Substitutions in a minibinder against NADH dehydrogenase subunit 9

The target is subunit 9 of NADH dehydrogenase from Alphaproteobacteria.

Target sequence: MSADRGIPDLNNALADALAAIPGVASVVERDGALWADAPLLEVEAMAAAMAGLGIRLGTVTAIPHAGDAESTVIYHYIDEHRVINVKTRTRNGALASLAPFVRAASWAEREIRDLFAVEFPGHPNPVPLIRPDGIDTATLREAMCRPATVTRKPASPLASPSAPRPVARS

Starting binder sequence: NNLSARERTLAKIKAYHGILLLFALIVAYGWSFDDIEKYAEEKGMPSFSEEDKRILRKMIEKLKENSPAEVLEKFLL

Modelled complex:
């Protein structure tokens, strides 16, 4: 049963290598990109495999799930010819940080933490990056998971978003 | 000027990162598009092109029936 050797010519070695990463359940080509579905992804093993293949991380994106604390997280790796997307999910709202192994993940993981309340245990610099002052991540995550209502003035401690951010002076 | 599949995918990813803060400002603070433009100007960020404004208004309109997460999902997946 090596029928899939016929679908991937000689050079579907990349898809086979991706399928060998612990936690990857399937690999498909879609719209010119590769998609690895990896709900139980081990991020350190992925980093090692991608480094061995010479494939660099471009960025990380996420989509919060409505109705629970989980999020879909997608690692967008890039080579000369295509994007290689590794899709996983959080467990208990968390996913081990890729940043200790791949420094390019650091910024995006901070962004995802800020906006979607995903925890990244092991992140070397888990300080807020882009979250507006005066709103916590859980509130923002919940707002991101429901249809926006027609504009209603919130009772926000941030009075005006147009105010310049002063240099920190005591 | 045909974009490759790689370039189209990268453009979608770049757009995802560009709209996240905008969605947060809209959903958390009720910002209008004008509020977003004033914020960007005060921070010294490049102004939006008219095409960018048109795209953003279209995405904001989709929020009437969809969560930001649903819009992002359709955009990325």
């Amino acid at each position: 049963m090596s029928a899939d050797r016929g679908i991937p010519d000689l050079n579907n070695a990349l898809a086979d290598a991706l399928a060998a990463i612990p936690g990857v359940a399937s690999v498909v080509e879609r719209d010119g990109a590769l998609w690895a579905d990896a709900p139980l992804l081990e991020v350190e093993a992925m980093a090692a495999a991608m480094a061995g293949l010479g494939i660099r991380l471009g960025t990380v994106t996420a989509i919060p799930h409505a109705g629970d604390a989980e999020s879909t997280v997608i690692y967008h790796y890039i080579d000369e010819h295509r994007v290689i997307n590794v899709k996983t999910r959080t467990r208990n709202g968390a996913l081990a940080s890729l940043a200790p192994f791949v420094r390019a993940a650091s910024w995006a993981e901070r962004e995802i933490r800020d906006l979607f309340a995903v925890e990244f245990p092991g992140h070397p610099n888990p300080v807020p990056l882009i979250r507006p002052d005066g709103i916590d991540t859980a509130t923002l995550r919940e707002a991101m998971c429901r249809p926006a209502t027609v504009t209603r003035k919130p009772a926000s401690p941030l009075a005006s978003p147009s105010a310049p951010r002063p240099v920190a002076r005591s | 000027n045909n974009l490759s599949a790689r370039e189209r995918t990268l453009a979608k990813i770049k757009a995802y990162h560009g709209i996240l803060l905008l969605f947060a400002l809209i959903v958390a603070y009720g910002w209008s598009f004008d509020d977003i433009e004033k914020y960007a100007e005060e921070k010294g960020m490049p102004s939006f092109s008219e095409e960018d404004k048109r795209i953003l208004r279209k995405m904001i309109e989709k929020l009437k029936e969809n969560s930001p997460a649903e819009v992002l999902e359709k955009f990325l997946l």

All structures and effects on binding described here come from computational prediction, not from experiment.

1. The starting binder is the first baseline. Y16N replaces a helix 1 tyrosine that rests on target T61 and hydrogen-bonds to the backbone of A62. The predicted effect is negative, so Y16 stays. The asparagine only grazes target W107, and the binder shifts, probably because the short amide cannot reach the tyrosine's partners.

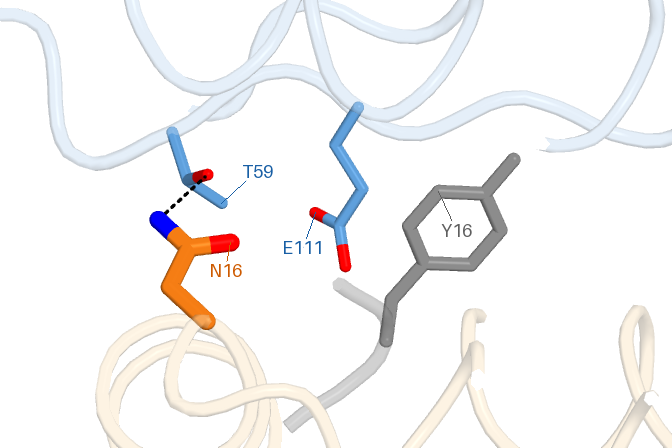
Y16N near target T59 and E111, with the old binder overlaid on the new pose (old side chain gray, new orange, target residues blue). In every panel, a dashed line is a polar contact in that particular model; the text counts only contacts that most of the models share.

2. K14R+L21R changes two helix 1 residues that have no lasting contact with the target. The pair is expected to help and becomes the baseline. R14 remains free, while R21 reaches target I130, and binder A24, V27 and A28 gain contacts with target L115, M144 and P132, respectively. The longer reach of R21 may contribute, but neither substitution is tested alone.

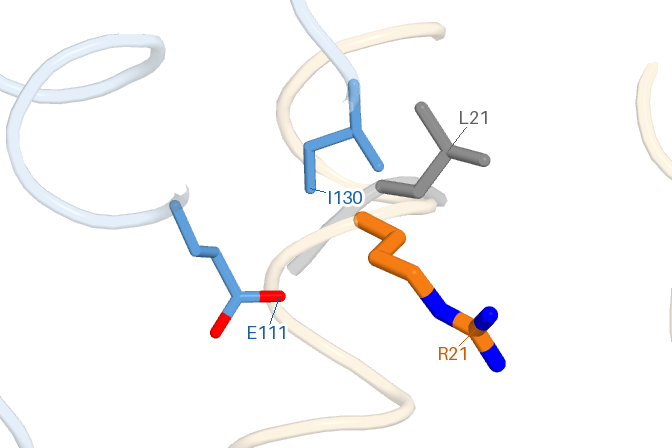
L21R with target E111 and I130.

3. E73R reverses the charge of a helix 4 residue lying against target I63. The predicted effect is neutral, and E73 is retained. Arginine keeps the I63 contact, which suggests that it depends on the aliphatic stem both side chains share.

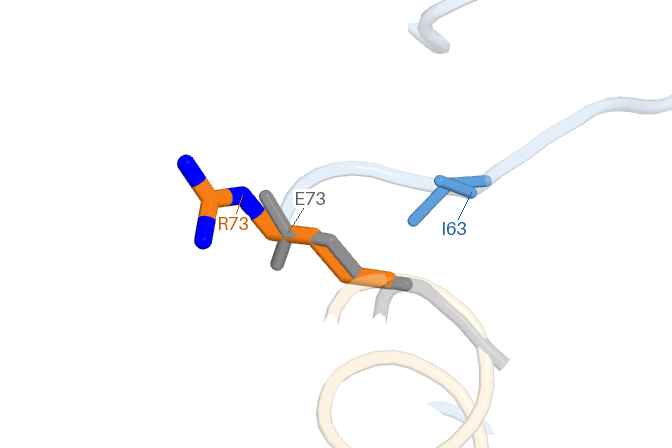
E73R beside target I63.

4. S67T+L76F alters a loop serine that touches target C145 and R146, and a helix 4 leucine seated on target T61, I63 and I74. This design is expected to hurt severely and is dropped. It cannot be placed reliably on the target. The added methyl or the larger ring may crowd its site, but their contributions cannot be separated here.

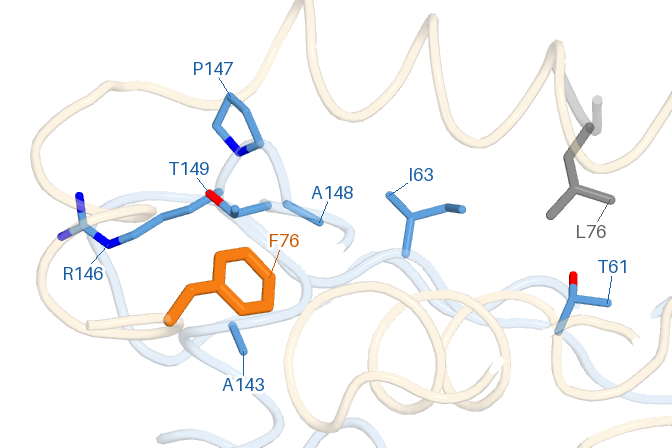
L76F overlaid on the earlier pose, with target T61, I63 and nearby residues.

5. In I26W+A69F, the helix 1 isoleucine has no stable partner, whereas the helix 4 alanine touches target P64 and shares a backbone hydrogen bond with M144. The predicted effect is strongly negative, and the baseline stands. W26 brushes target P154. F69 meets target P64, F116, M144 and C145, but the hydrogen bond disappears and the binder moves. The phenyl ring may wedge the backbones apart, although W26 could also be responsible.

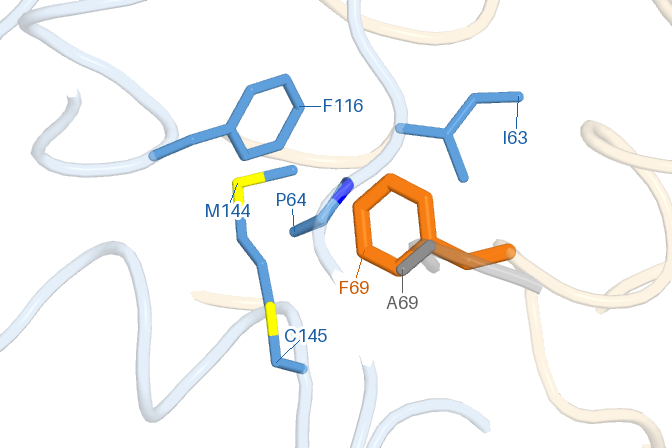
A69F among target I63, P64, F116, M144 and C145.

6. A24Y+S67T enlarges a helix 1 alanine facing target L115, together with the serine beside target C145 and R146. A large negative effect is predicted, so neither is kept. No dependable binding arrangement emerges. Tyrosine plausibly overfills the alanine's space, though its role is confounded with that of S67T.

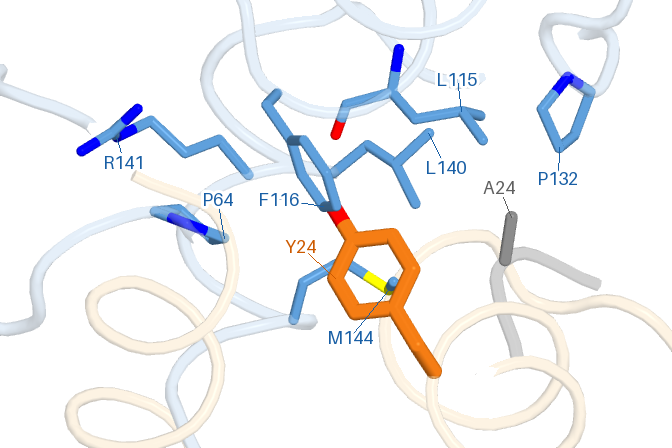
A24Y overlaid on the earlier pose, with target residues including L115, P132 and L140.

7. Y16W+S32W puts tryptophan in place of the tyrosine that engages target T61 and A62, and of a loop serine with no regular contact. The combination is expected to hurt and is set aside. In a shifted pose, W16 keeps T61 but lacks the bond to A62, and W32 finds no partner. As with Y16N, losing the hydroxyl may matter, although S32W is not excluded.

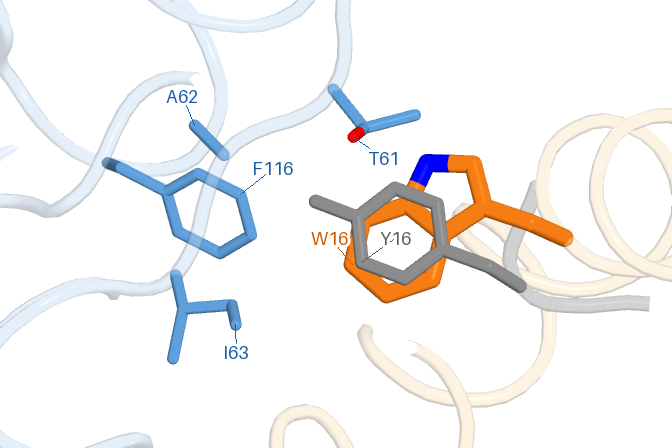
Y16W with target T61, A62, I63 and F116.

8. E42L removes a charge from helix 2, at a position without persistent target contact. Predicted binding is essentially unchanged, and the baseline remains. L42 reaches target R165, but the binder moves and its A24 and A28 lose contacts, so gains and losses may cancel.

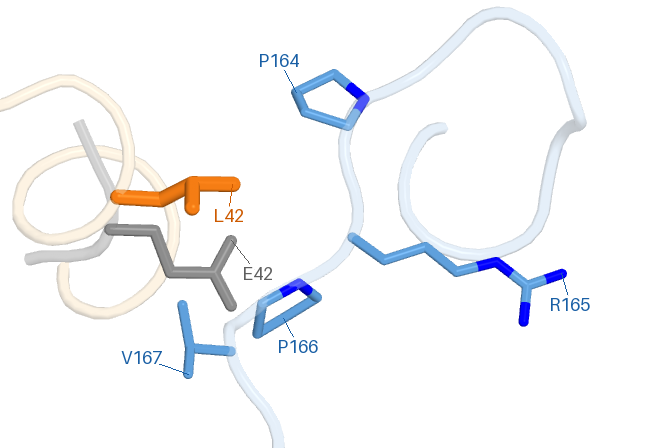
E42L with target P164, R165, P166 and V167, the old binder overlaid on the new pose.

9. R6A truncates a helix 1 arginine that hydrogen-bonds to the backbone of target D79 and lies along E80, H81 and R82, near the like-charged R56. The substitution is expected to hurt, so R6 stays. Alanine touches only target R82, and the pose changes. The arginine's contacts apparently outweigh any repulsion from R56.

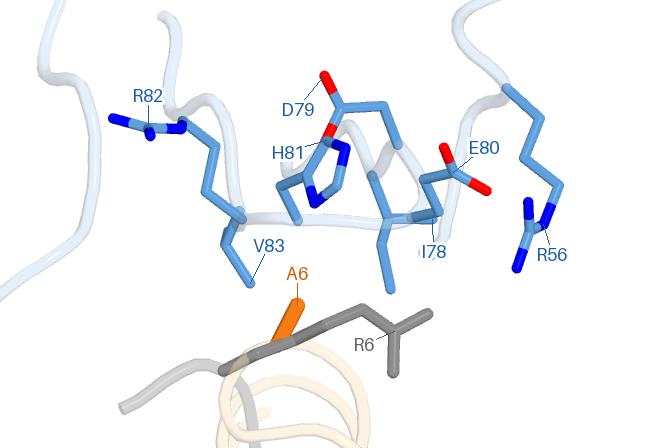
R6A with target R56 and the stretch from I78 to V83.

10. P68L replaces the proline at the start of helix 4, which sits against target M144. The predicted effect is positive, and this design becomes the baseline. L68 keeps that contact and adds a backbone hydrogen bond to M144, probably because leucine has the amide hydrogen that proline lacks. As the binder resettles, its F23 and V27 gain contact with target L140, while its H17 leaves target T59.

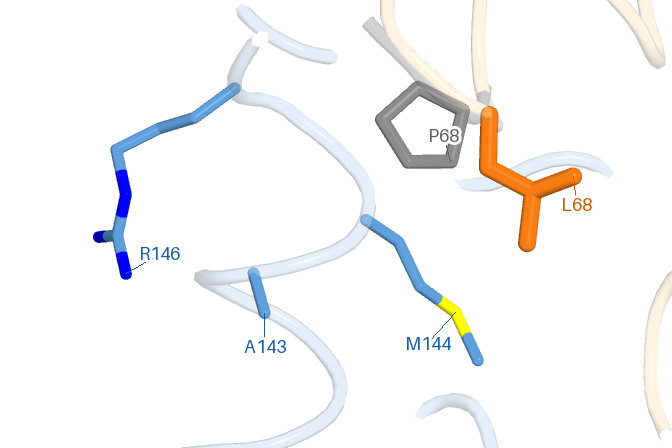
P68L with target A143, M144 and R146.

11. W31Y changes a loop tryptophan that only skims target R152. Its predicted effect is negative, and W31 is retained. Y31 lies against target L158, but binder F23 loses target L140 and binder L72 loses target F116. These hydrophobic contacts may be worth more than those gained.

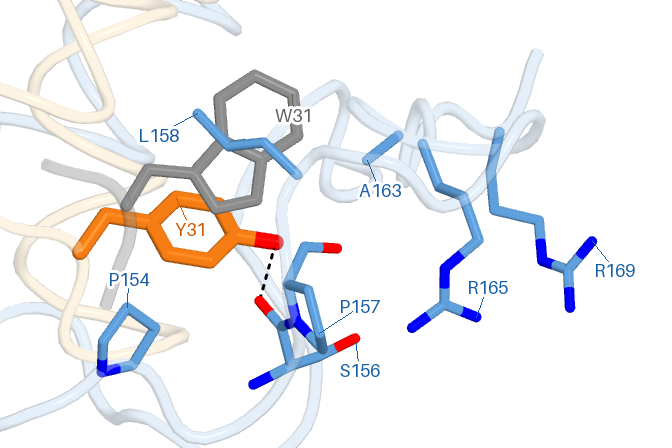
W31Y with target residues including P154, P157 and L158.

12. S67W+L72I alters the serine next to target C145 and R146, and a helix 4 leucine resting on target I63 and F116. The pair is expected to hurt greatly and is discarded. Its placement on the target is uncertain. Tryptophan may be too bulky for the loop, or the β-branched isoleucine may suit the helix poorly.

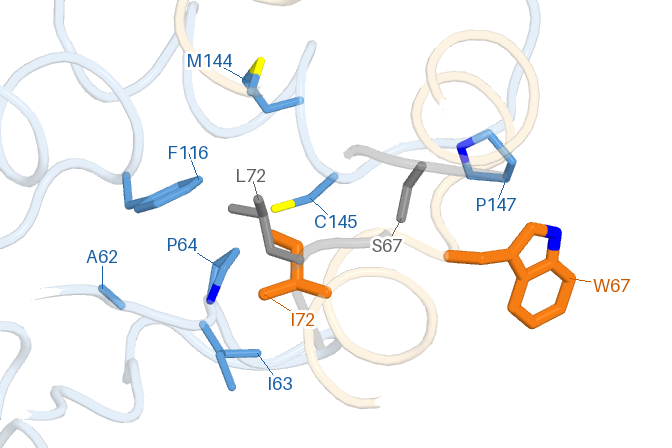
S67W+L72I with target residues including I63, F116 and C145.

13. A28Y+W31Y pairs the earlier loop substitution, near target R152, with replacement of a helix 1 alanine that touches target D133 and I135 and hydrogen-bonds through its backbone to K153. The predicted effect is strongly negative, leaving the baseline in place. The binder shifts, Y28 makes only glancing contact with target I135, A143 and R152, and Y31 has no stable partner. Since W31Y alone costs less, bulk at position 28 probably adds to the damage.

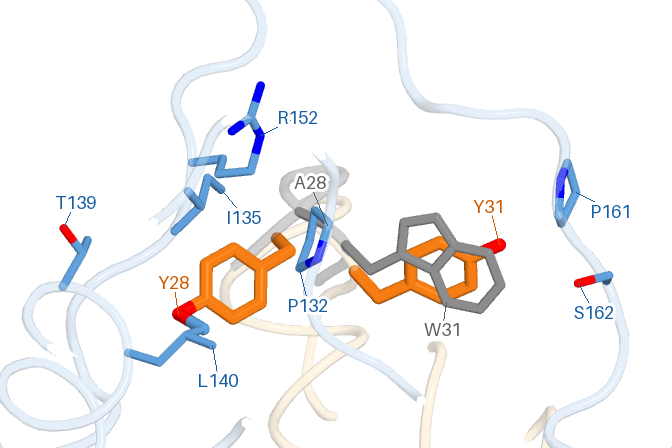
A28Y+W31Y with target residues including P132, I135 and R152.

14. I26W is now made alone, where the isoleucine lightly touches target A148. It is expected to hurt and is not adopted. W26 settles against A148 with no evident loss elsewhere, so the contacts do not explain the result.

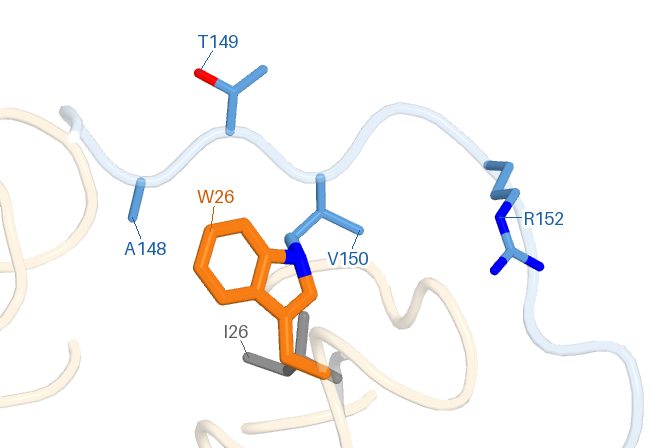
I26W with target A148, T149, V150 and R152.

15. S67T by itself adds a methyl to the loop serine beside target C145 and R146. The predicted effect is negative, so serine stays. T67 keeps both partners and adds target P147, leaving the cause unclear, though branching may strain the loop. The penalty is smaller than in designs 4 and 6, hinting that L76F and A24Y carry their own costs, although the baseline has since changed.

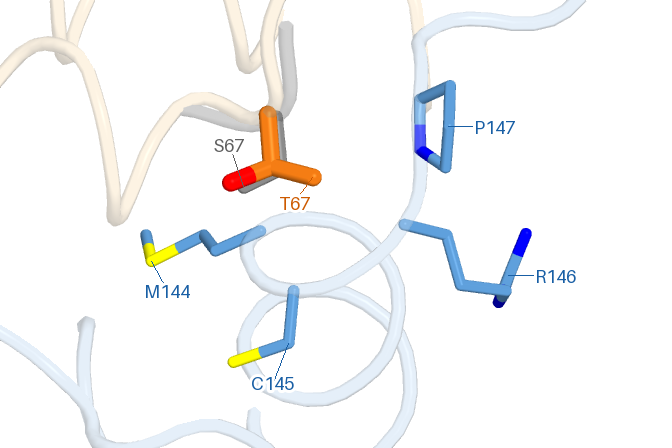
S67T with target M144, C145, R146 and P147.

16. G44I replaces a helix 2 glycine that makes no sustained target contact. The substitution is expected to help and is carried forward. I44 also stays off the target, while binder R6 gains target E80 and binder V27 gains target A143. The benefit is presumably indirect, perhaps a steadier helix once the flexible glycine is gone.

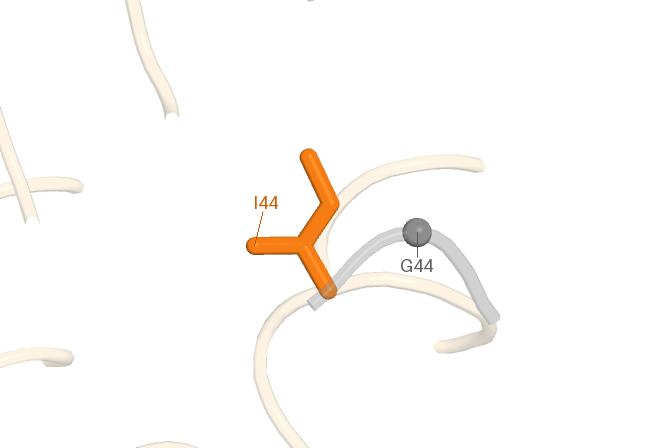
G44I, with no target residue near enough to be drawn.

The best design overall carries K14R+L21R+G44I+P68L. Its predicted binding is far better than that of the start, and its interface is modelled with confidence.

Final binder sequence: NNLSARERTLAKIRAYHGILRLFALIVAYGWSFDDIEKYAEEKIMPSFSEEDKRILRKMIEKLKENSLAEVLEKFLL

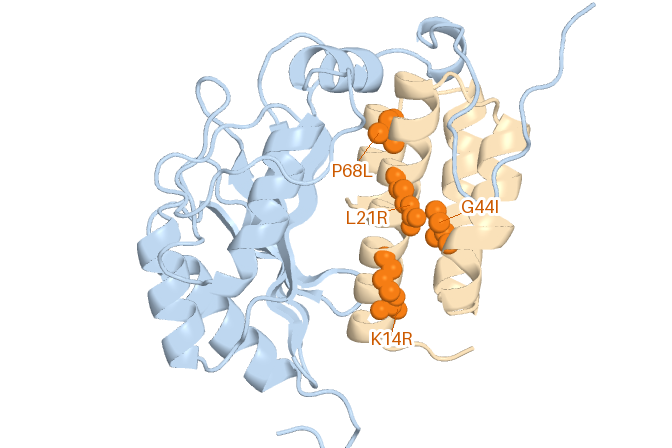
The final complex, with the target pale blue, the binder pale orange and side chains that differ from the start as orange spheres.

The predictions favor an interface carried by binder helices 1 and 4. Helix 1 needs a long arginine at position 6, beside target I78 and E80, and tyrosine at 16 to reach the backbone of target A62, with binder H17 bonding to target E111. Hydrophobic binder residues L20, F23 and V27 cover target L115, F116, L140, A143 and M144. Positions 24 and 28 appear best kept small, and arginines at 14 and 21 are favored as a pair.

Around the start of helix 4, the preferred residues are serine at 67, leucine at 68 and probably alanine at 69, the latter two bonding to the backbone of target M144. Binder leucines 72, 76 and 77 surround target I63, while position 73 accepts either charge. Away from the interface, isoleucine is preferred to glycine at 44. The predictions argue against proline at 68, enlarging S67, the substitutions I26W and W31Y and, on the evidence of paired substitutions only, aromatic rings at 24, 28, 69 and 76.